Interviewer: How does a nanobody grip a helical surface where charged side chains lie among leucines and methionines? The target is a bacterial XRE family transcriptional regulator, and both chains are numbered sequentially, without an antibody scheme.

Target: MQRFGEKLHALRTMHNMTLKELANHFGFSAHSYIIALESGQKLPSVEFVVGIARLFDVTTDQLLKDELDLELQLENSREQ

Starting nanobody: EVQLQASGGGLVQAGGSLRLSCAASGSIDRVDGMAWYRQSPGKERELVAKSVDRYTRYADSVKGRFTISNDAAKNTVDLQMNSLKPEDTAVYYCNAQIYQETGGRYWDLDVWGQGTQVTVSS

Computed backbone of the complex, before any changes:
Amino acid sequence: MQRFGEKLHALRTMHNMTLKELANHFGFSAHSYIIALESGQKLPSVEFVVGIARLFDVTTDQLLKDELDLELQLENSREQ
Amino acid sequence: EVQLQASGGGLVQAGGSLRLSCAASGSIDRVDGMAWYRQSPGKERELVAKSVDRYTRYADSVKGRFTISNDAAKNTVDLQMNSLKPEDTAVYYCNAQIYQETGGRYWDLDVWGQGTQVTVSS
């Protein structure tokens, strides 16, 4: 899972979310935790990984297995 | 201050090609992502292409015809537009999502260029 931070950054940025918006979604009081996760300074909890997978409609394998890439596409029908 | 400078627009016949370029300058700690949007008269601004790290995203209407590329060392993003159609006529805007750090604080900024006109004649 060395690529989790990279993948989190890509998902958040592709969905036009700020660090504050993402922190608010998970109820974090400070977005510095998101910065640490994206930079690889900290590893995520299992609960956070599941939360990210649900939020961005990806699998936990896509987030955690370094050999898998995110499947990012531009779609007008992508919701929430 | 962060500024985006866009260039490369113009008039071209259908089937032709244009290359747009956009450079970010100013106080930038990190560029998170760069994108091209377009807006035709009477329509809402739409995403054309976006580049974040190794990932790209394209609007369905431009897939296979347009290619976005970035140069992180220069903080530039280009859009190669091939097989242009009259419906591609629009003002094209570059956009960047930027981090800045000041006094231990981090800021997300969403910065836009001034736009460049692309006109495709039939």
């Amino acid at each position: 899972m060395q690529r989790f931070g990279e993948k989190l950054h890509a998902l958040r940025t592709m969905h036009n979310m700020t660090l504050k918006e993402l922190a608010n979604h998970f109820g974090f009081s400070a977005h510095s935790y998101i910065i640490a996760l994206e930079s690889g300074q900290k590893l995520p909890s299992v609960e956070f990984v599941v939360g990210i997978a649900r939020l961005f409609d990806v699998t936990t394998d896509q987030l955690l297995k370094d050999e898998l890439d995110l499947e990012l596409q531009l779609e007008n029908s992508r919701e929430q | 201050e962060v500024q985006l400078q866009a260039s490369g627009g113009g008039l071209v016949q259908a089937g032709g090609s244009l290359r747009l370029s956009c450079a970010a300058s100013g106080s930038i700690d990190r560029v998170d992502g760069m994108a091209w949007y377009r807006q035709s008269p009477g329509k809402e601004r739409e995403l054309v292409a976006k580049s974040v790290d190794r990932y790209t995203r394209y609007a369905d209407s431009v897939k296979g015809r347009f290619t976005i590329s970035n140069d992180a060392a220069k903080n530039t993003v280009d859009l190669q537009m091939n097989s242009l159609k009259p419906e591609d006529t629009a003002v094209y805007y570059c956009n960047a999502q930027i981090y800045q750090e000041t006094g231990g604080r981090y800021w997300d900024l969403d910065v836009w260029g001034q736009g460049t006109q692309v006109t495709v004649s039939s």

Designer: It has to cover the hydrophobic patches while finding partners for the polar groups. All structures and binding effects here are computed, not measured.

Interviewer: What does Asp108 to Glu do in CDR3?

Designer: Predicted affinity increases greatly, and this becomes the working design. Like Asp, Glu forms a salt bridge with target Arg12, packs against Thr18 and Leu19, and hydrogen-bonds to the Leu19 backbone. It also reaches the Lys20 backbone, plausibly thanks to its extra methylene. Meanwhile, binder Gln97 gains a hydrogen bond to the target's Thr13 backbone, and binder Tyr106 moves from target Ile35 to His31.

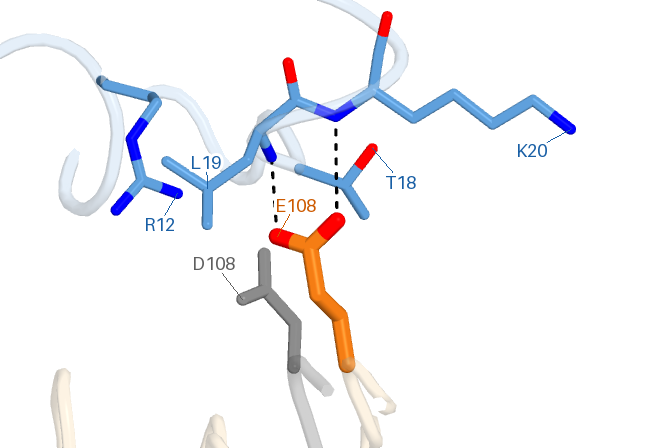
Asp108 to Glu beside Arg12, Thr18, Leu19 and Lys20, with the old side chain gray, the new one orange and target residues blue. Here and below, any dashes link polar atoms that lie close in one sampled model; the text counts only contacts that most of the models share.

Interviewer: And Tyr106 to Leu, in the same loop?

Designer: Predicted binding is weaker. The ring rests against target His31, whereas Leu only grazes Leu19, His31 and Ile35, and binder Glu108 loses its salt bridge. A broad, flat side chain may suit this spot better.

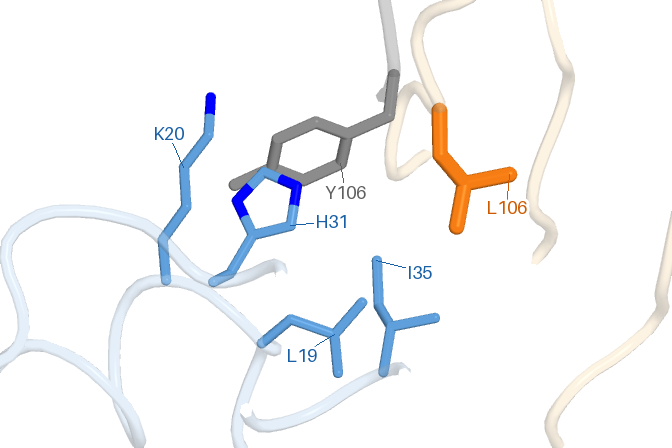
Tyr106 to Leu near target Leu19, Lys20, His31 and Ile35.

Interviewer: What about Arg30 to His, Asp32 to Leu and Tyr106 to Thr together?

Designer: That variant is a far poorer predicted binder, with no reliable pose. It relieves a like-charge approach to target Arg12, but removes Asp32's bonds to target His9 and Arg12, along with the ring against His31. No single edit can be blamed.

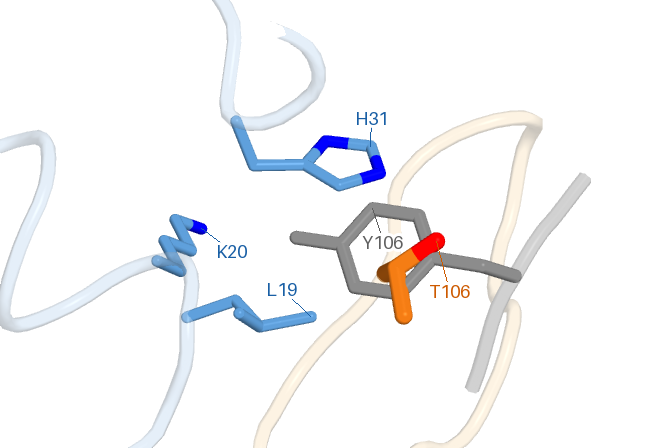
Tyr106 to Thr, overlaid on the earlier pose, near target Leu19, Lys20 and His31.

Interviewer: How does Val52 to His fare in CDR2?

Designer: It is predicted to be very damaging, and the complex has no convincing arrangement. Val sits against target Ala10, Thr13 and Met14, where a larger, polar ring probably fits badly.

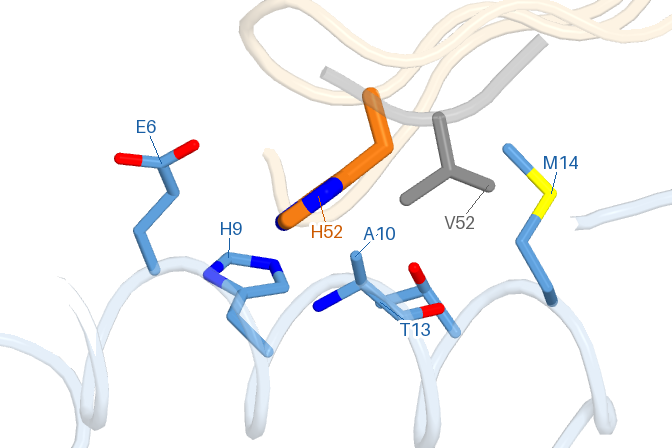
Val52 to His beside target Glu6, His9, Ala10, Thr13 and Met14.

Interviewer: What happens with Tyr99 to Asn in CDR3?

Designer: Predicted affinity decreases. Tyr covers target Leu19 and Ile35, while the short, polar Asn makes no lasting contact. Binder Gln97 and Tyr106 lose their contacts too, so the ring may help position the loop.

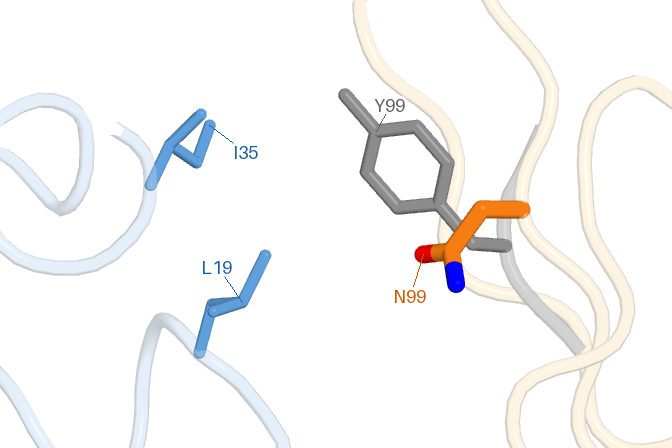
Tyr99 to Asn near target Leu19 and Ile35.

Interviewer: Suppose we combine Arg54 to Lys, Thr56 to Lys and Glu108 to Pro?

Designer: Predicted binding is much weaker, and no dependable pose emerges. Arg54 pairs with target Glu6, and Thr56 hydrogen-bonds to the Gln73 backbone. Lys keeps the charge at 54, but Pro cannot reproduce Glu108's polar bonds. The effects can't be separated.

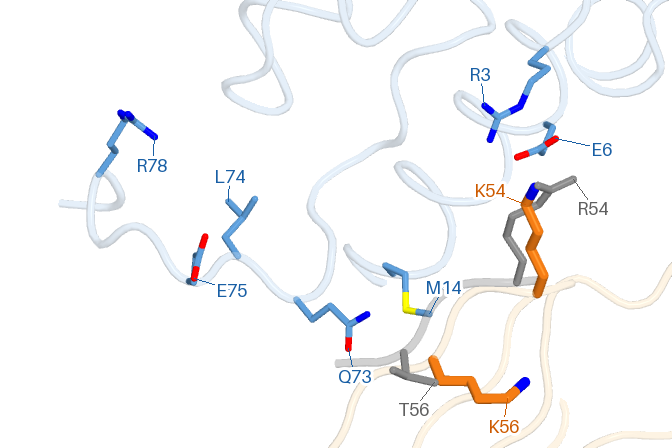
Arg54 to Lys and Thr56 to Lys, with target Arg3, Glu6, Met14, Gln73, Leu74, Glu75 and Arg78.

Interviewer: And Gly33 to Asn in CDR1?

Designer: Predicted affinity falls sharply. Gly hardly meets target Thr13, and Asn packs against it. Despite some new contacts, binder Asp32 stops packing on target His9, Gln97 loses its hydrogen bond, and Glu108 loses its salt bridge. The added bulk seems to displace its neighbours.

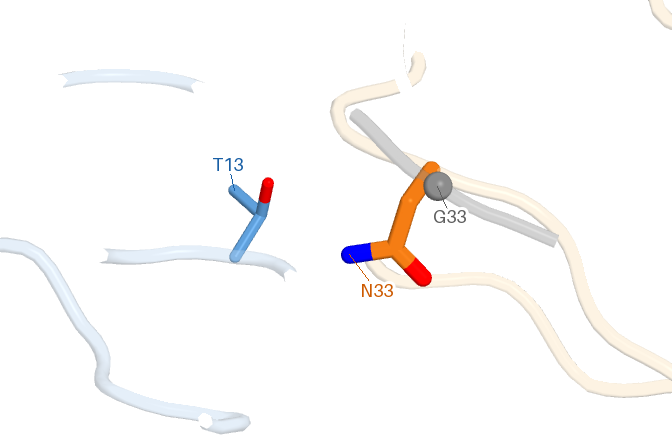
Gly33 to Asn beside target Thr13.

Interviewer: What comes of Lys50 to Ser, Arg57 to Val and Tyr106 to His?

Designer: Together they make a much poorer predicted binder, whose placement is uncertain. Lys50 hydrogen-bonds to target Asn16 and the Thr13 backbone, and both it and Arg57 lie against Met14. Shorter side chains may fall short of these partners, though the ring facing target His31 changes as well.

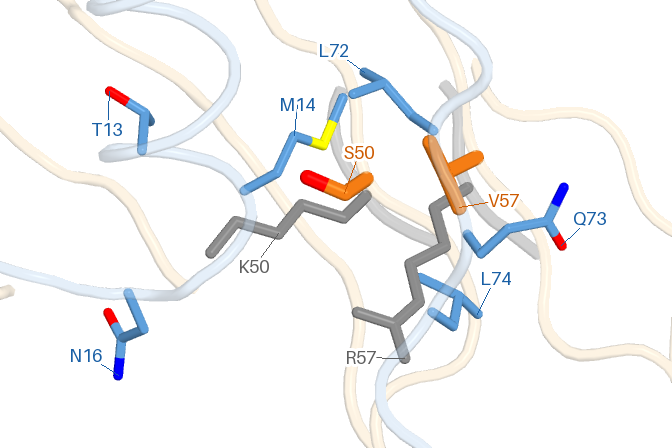
Arg57 to Val and Lys50 to Ser, with target Thr13, Met14, Asn16, Leu72, Gln73 and Leu74.

Interviewer: How about Val52 to Leu, Tyr55 to Asp and Tyr106 to Phe?

Designer: The set is predicted to be severely damaging, leaving no trustworthy pose. Tyr55 packs against target Ala10, Leu70, Leu72 and Leu74, and hydrogen-bonds to Arg3 and Glu6. Putting a carboxylate on that hydrophobic patch could be costly, but this variant doesn't isolate it.

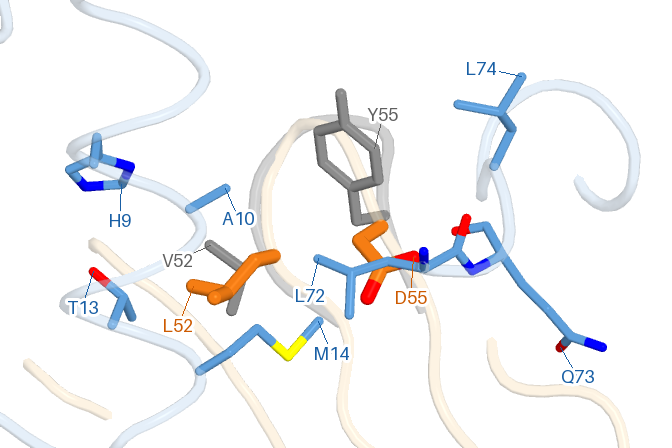
Tyr55 to Asp and Val52 to Leu, overlaid on the earlier pose, near target Ala10, Thr13, Met14 and Leu72.

Interviewer: And Asp53 to Trp, Tyr55 to Ala and Glu108 to Gly?

Designer: Predicted affinity drops steeply, with no settled binding mode. The edits remove Asp53's hydrogen bond to target His9, the ring over the target leucines and the carboxylate near Leu19 and Lys20. Any of these losses could matter.

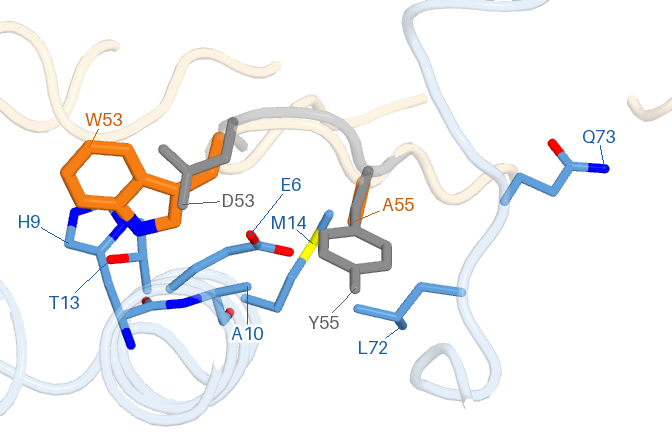
Tyr55 to Ala and Asp53 to Trp, overlaid on the earlier pose, near target Glu6, His9, Ala10 and Leu72.

Interviewer: What does reversing a charge do, with Arg54 to Glu?

Designer: Predicted binding is far weaker. Arg lies near target Arg3, a like charge, but forms a salt bridge with Glu6. The variant adopts a different pose, where Glu54 has no stable partner. Pairing with Glu6 apparently matters more than avoiding Arg3.

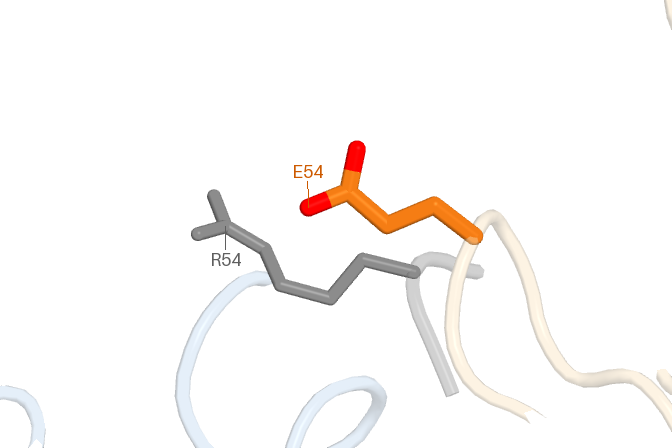
Arg54 to Glu, with the old binder overlaid on the new pose and no target residue close enough to draw.

Interviewer: What about Asp32 to Ser alone?

Designer: It is predicted to be highly damaging, and the pose becomes unreliable. Asp hydrogen-bonds to target His9 and pairs with Arg12. The shorter, neutral Ser cannot form that salt bridge, which suggests the carboxylate is an anchor.

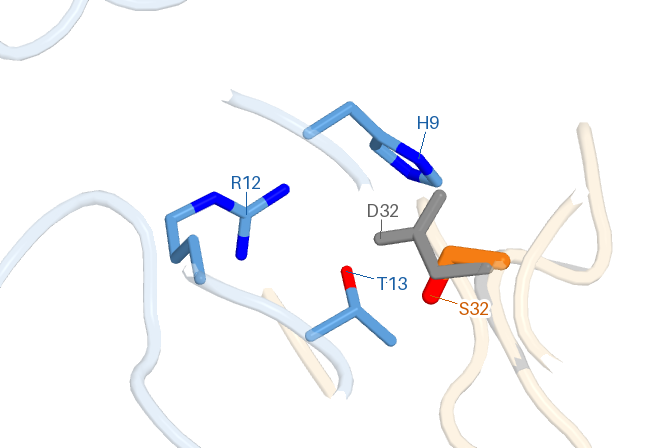
Asp32 to Ser, overlaid on the earlier pose, beside target His9, Arg12 and Thr13.

Interviewer: And next door, Gly33 to Lys?

Designer: This is a far poorer predicted binder, with no credible pose. Taken with the Asn variant, it suggests there is little room for a side chain opposite target Thr13.

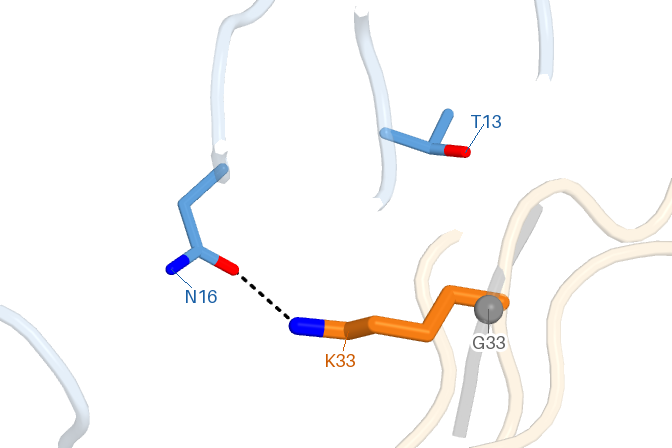
Gly33 to Lys near target Thr13 and Asn16.

Interviewer: What follows from Asp29 to Thr, Tyr55 to Phe and Arg57 to Ile?

Designer: Predicted affinity increases, and all three edits enter the working design. The pose shifts. Phe55 gives up the hydrogen bonds to target Arg3 and Glu6 but packs against Glu6, Ala10, Leu70 and Leu72. Ile57 covers target Leu72 and Leu74 as well as Met14, which Arg already touched. Position 29 has no lasting contact either way.

Binder Leu47 also gains packing on target Leu74, and binder Tyr99 a hydrogen bond to His31. Better hydrophobic coverage may explain the gain, though no edit can take sole credit. Glu108 loses its salt bridge here too, so that bond alone probably doesn't explain the earlier decreases.

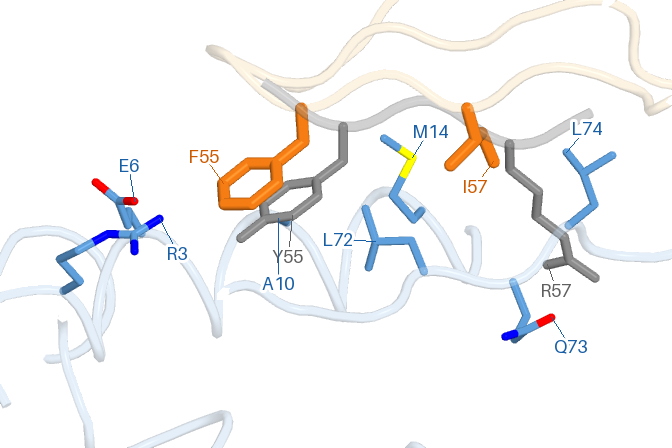
Tyr55 to Phe and Arg57 to Ile, with target Arg3, Glu6, Ala10, Met14, Leu72, Gln73 and Leu74.

Interviewer: How do Val52 to Ile, Asp53 to Gly and Asp110 to Asn compare with that?

Designer: Predicted binding is weaker. Ile keeps Val's partners, but Gly53 loses the hydrogen bond to target His9, and Asn110 loses a salt bridge with target Arg78. New contacts, including binder Arg30 with target Glu38, apparently don't compensate.

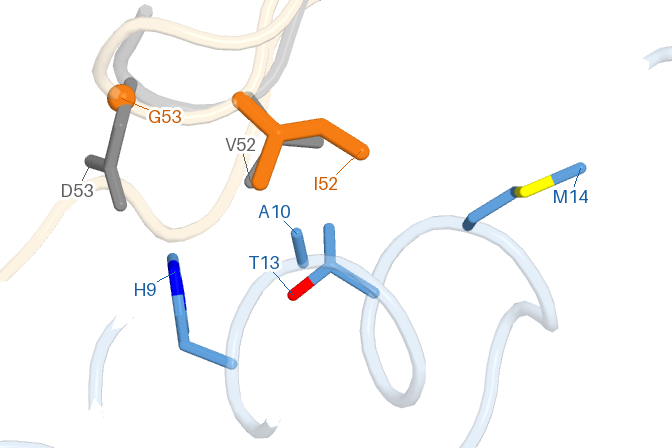
Val52 to Ile and Asp53 to Gly beside target His9, Ala10, Thr13 and Met14.

Interviewer: And Val52 to Met, Phe55 to Met and Glu108 to Arg?

Designer: Predicted affinity decreases greatly, and no clear pose remains. Flexible chains replace two well-packed CDR2 side chains, while Arg brings positive charge near target Arg12 and cannot accept Glu's backbone hydrogen bonds. Each could contribute.

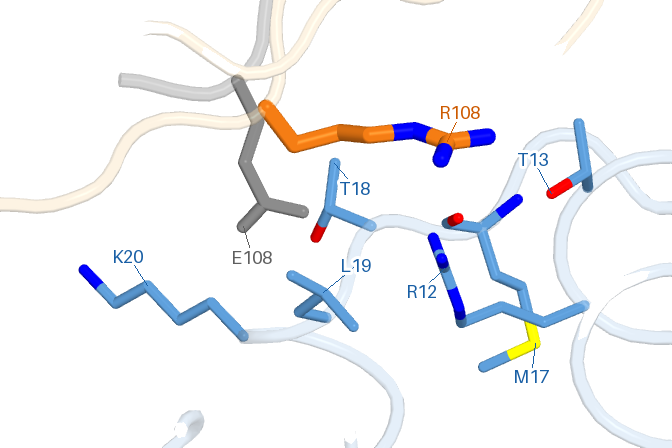
Glu108 to Arg, overlaid on the earlier pose, near target Arg12, Thr18, Leu19 and Lys20.

Interviewer: What about Lys50 to Pro?

Designer: It is predicted to be very damaging, with no reliable placement. Pro cannot donate Lys's hydrogen bonds to target Asn16 and the Thr13 backbone, and it may also distort the binder's strand.

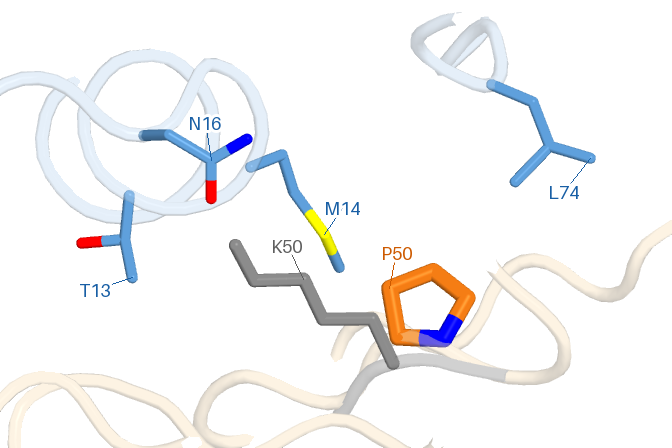
Lys50 to Pro near target Thr13, Met14, Asn16 and Leu74.

Interviewer: Which design comes out best overall?

Designer: The one carrying Asp29 to Thr, Tyr55 to Phe, Arg57 to Ile and Asp108 to Glu. Its predicted binding is far stronger than the starting nanobody's, with moderate confidence in the modelled interface.

Final nanobody: EVQLQASGGGLVQAGGSLRLSCAASGSITRVDGMAWYRQSPGKERELVAKSVDRFTIYADSVKGRFTISNDAAKNTVDLQMNSLKPEDTAVYYCNAQIYQETGGRYWELDVWGQGTQVTVSS

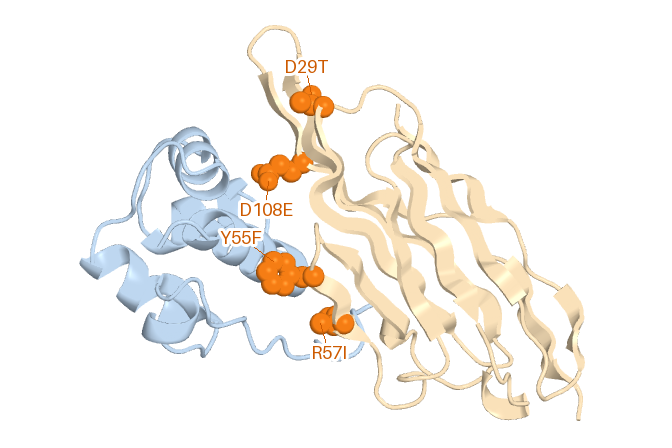
The final complex, with the target pale blue, the binder pale orange and side chains that differ from the start as orange spheres.

Interviewer: So what does this target want from a binder?

Designer: The predictions favor hydrophobic coverage edged by well-placed polar groups. In CDR2, that means a compact Val52 against target Ala10, Thr13 and Met14, with Phe55 and Ile57 over the target leucines. In CDR3, it means aromatic rings at 99 and 106, facing target Leu19, Ile35 and His31.

Around these, they favor Asp32 for target His9 and Arg12, Lys50 for Thr13 and Asn16, Arg54 for Glu6, and Glu108 for the backbone of Leu19 and Lys20. Binder Asp53 and Asp110 look worth keeping, though they change only alongside other edits. The predictions argue against bulk at binder position 33, a polar ring at 52, proline at 50, negative charge at 54 and loss of the carboxylate at 32.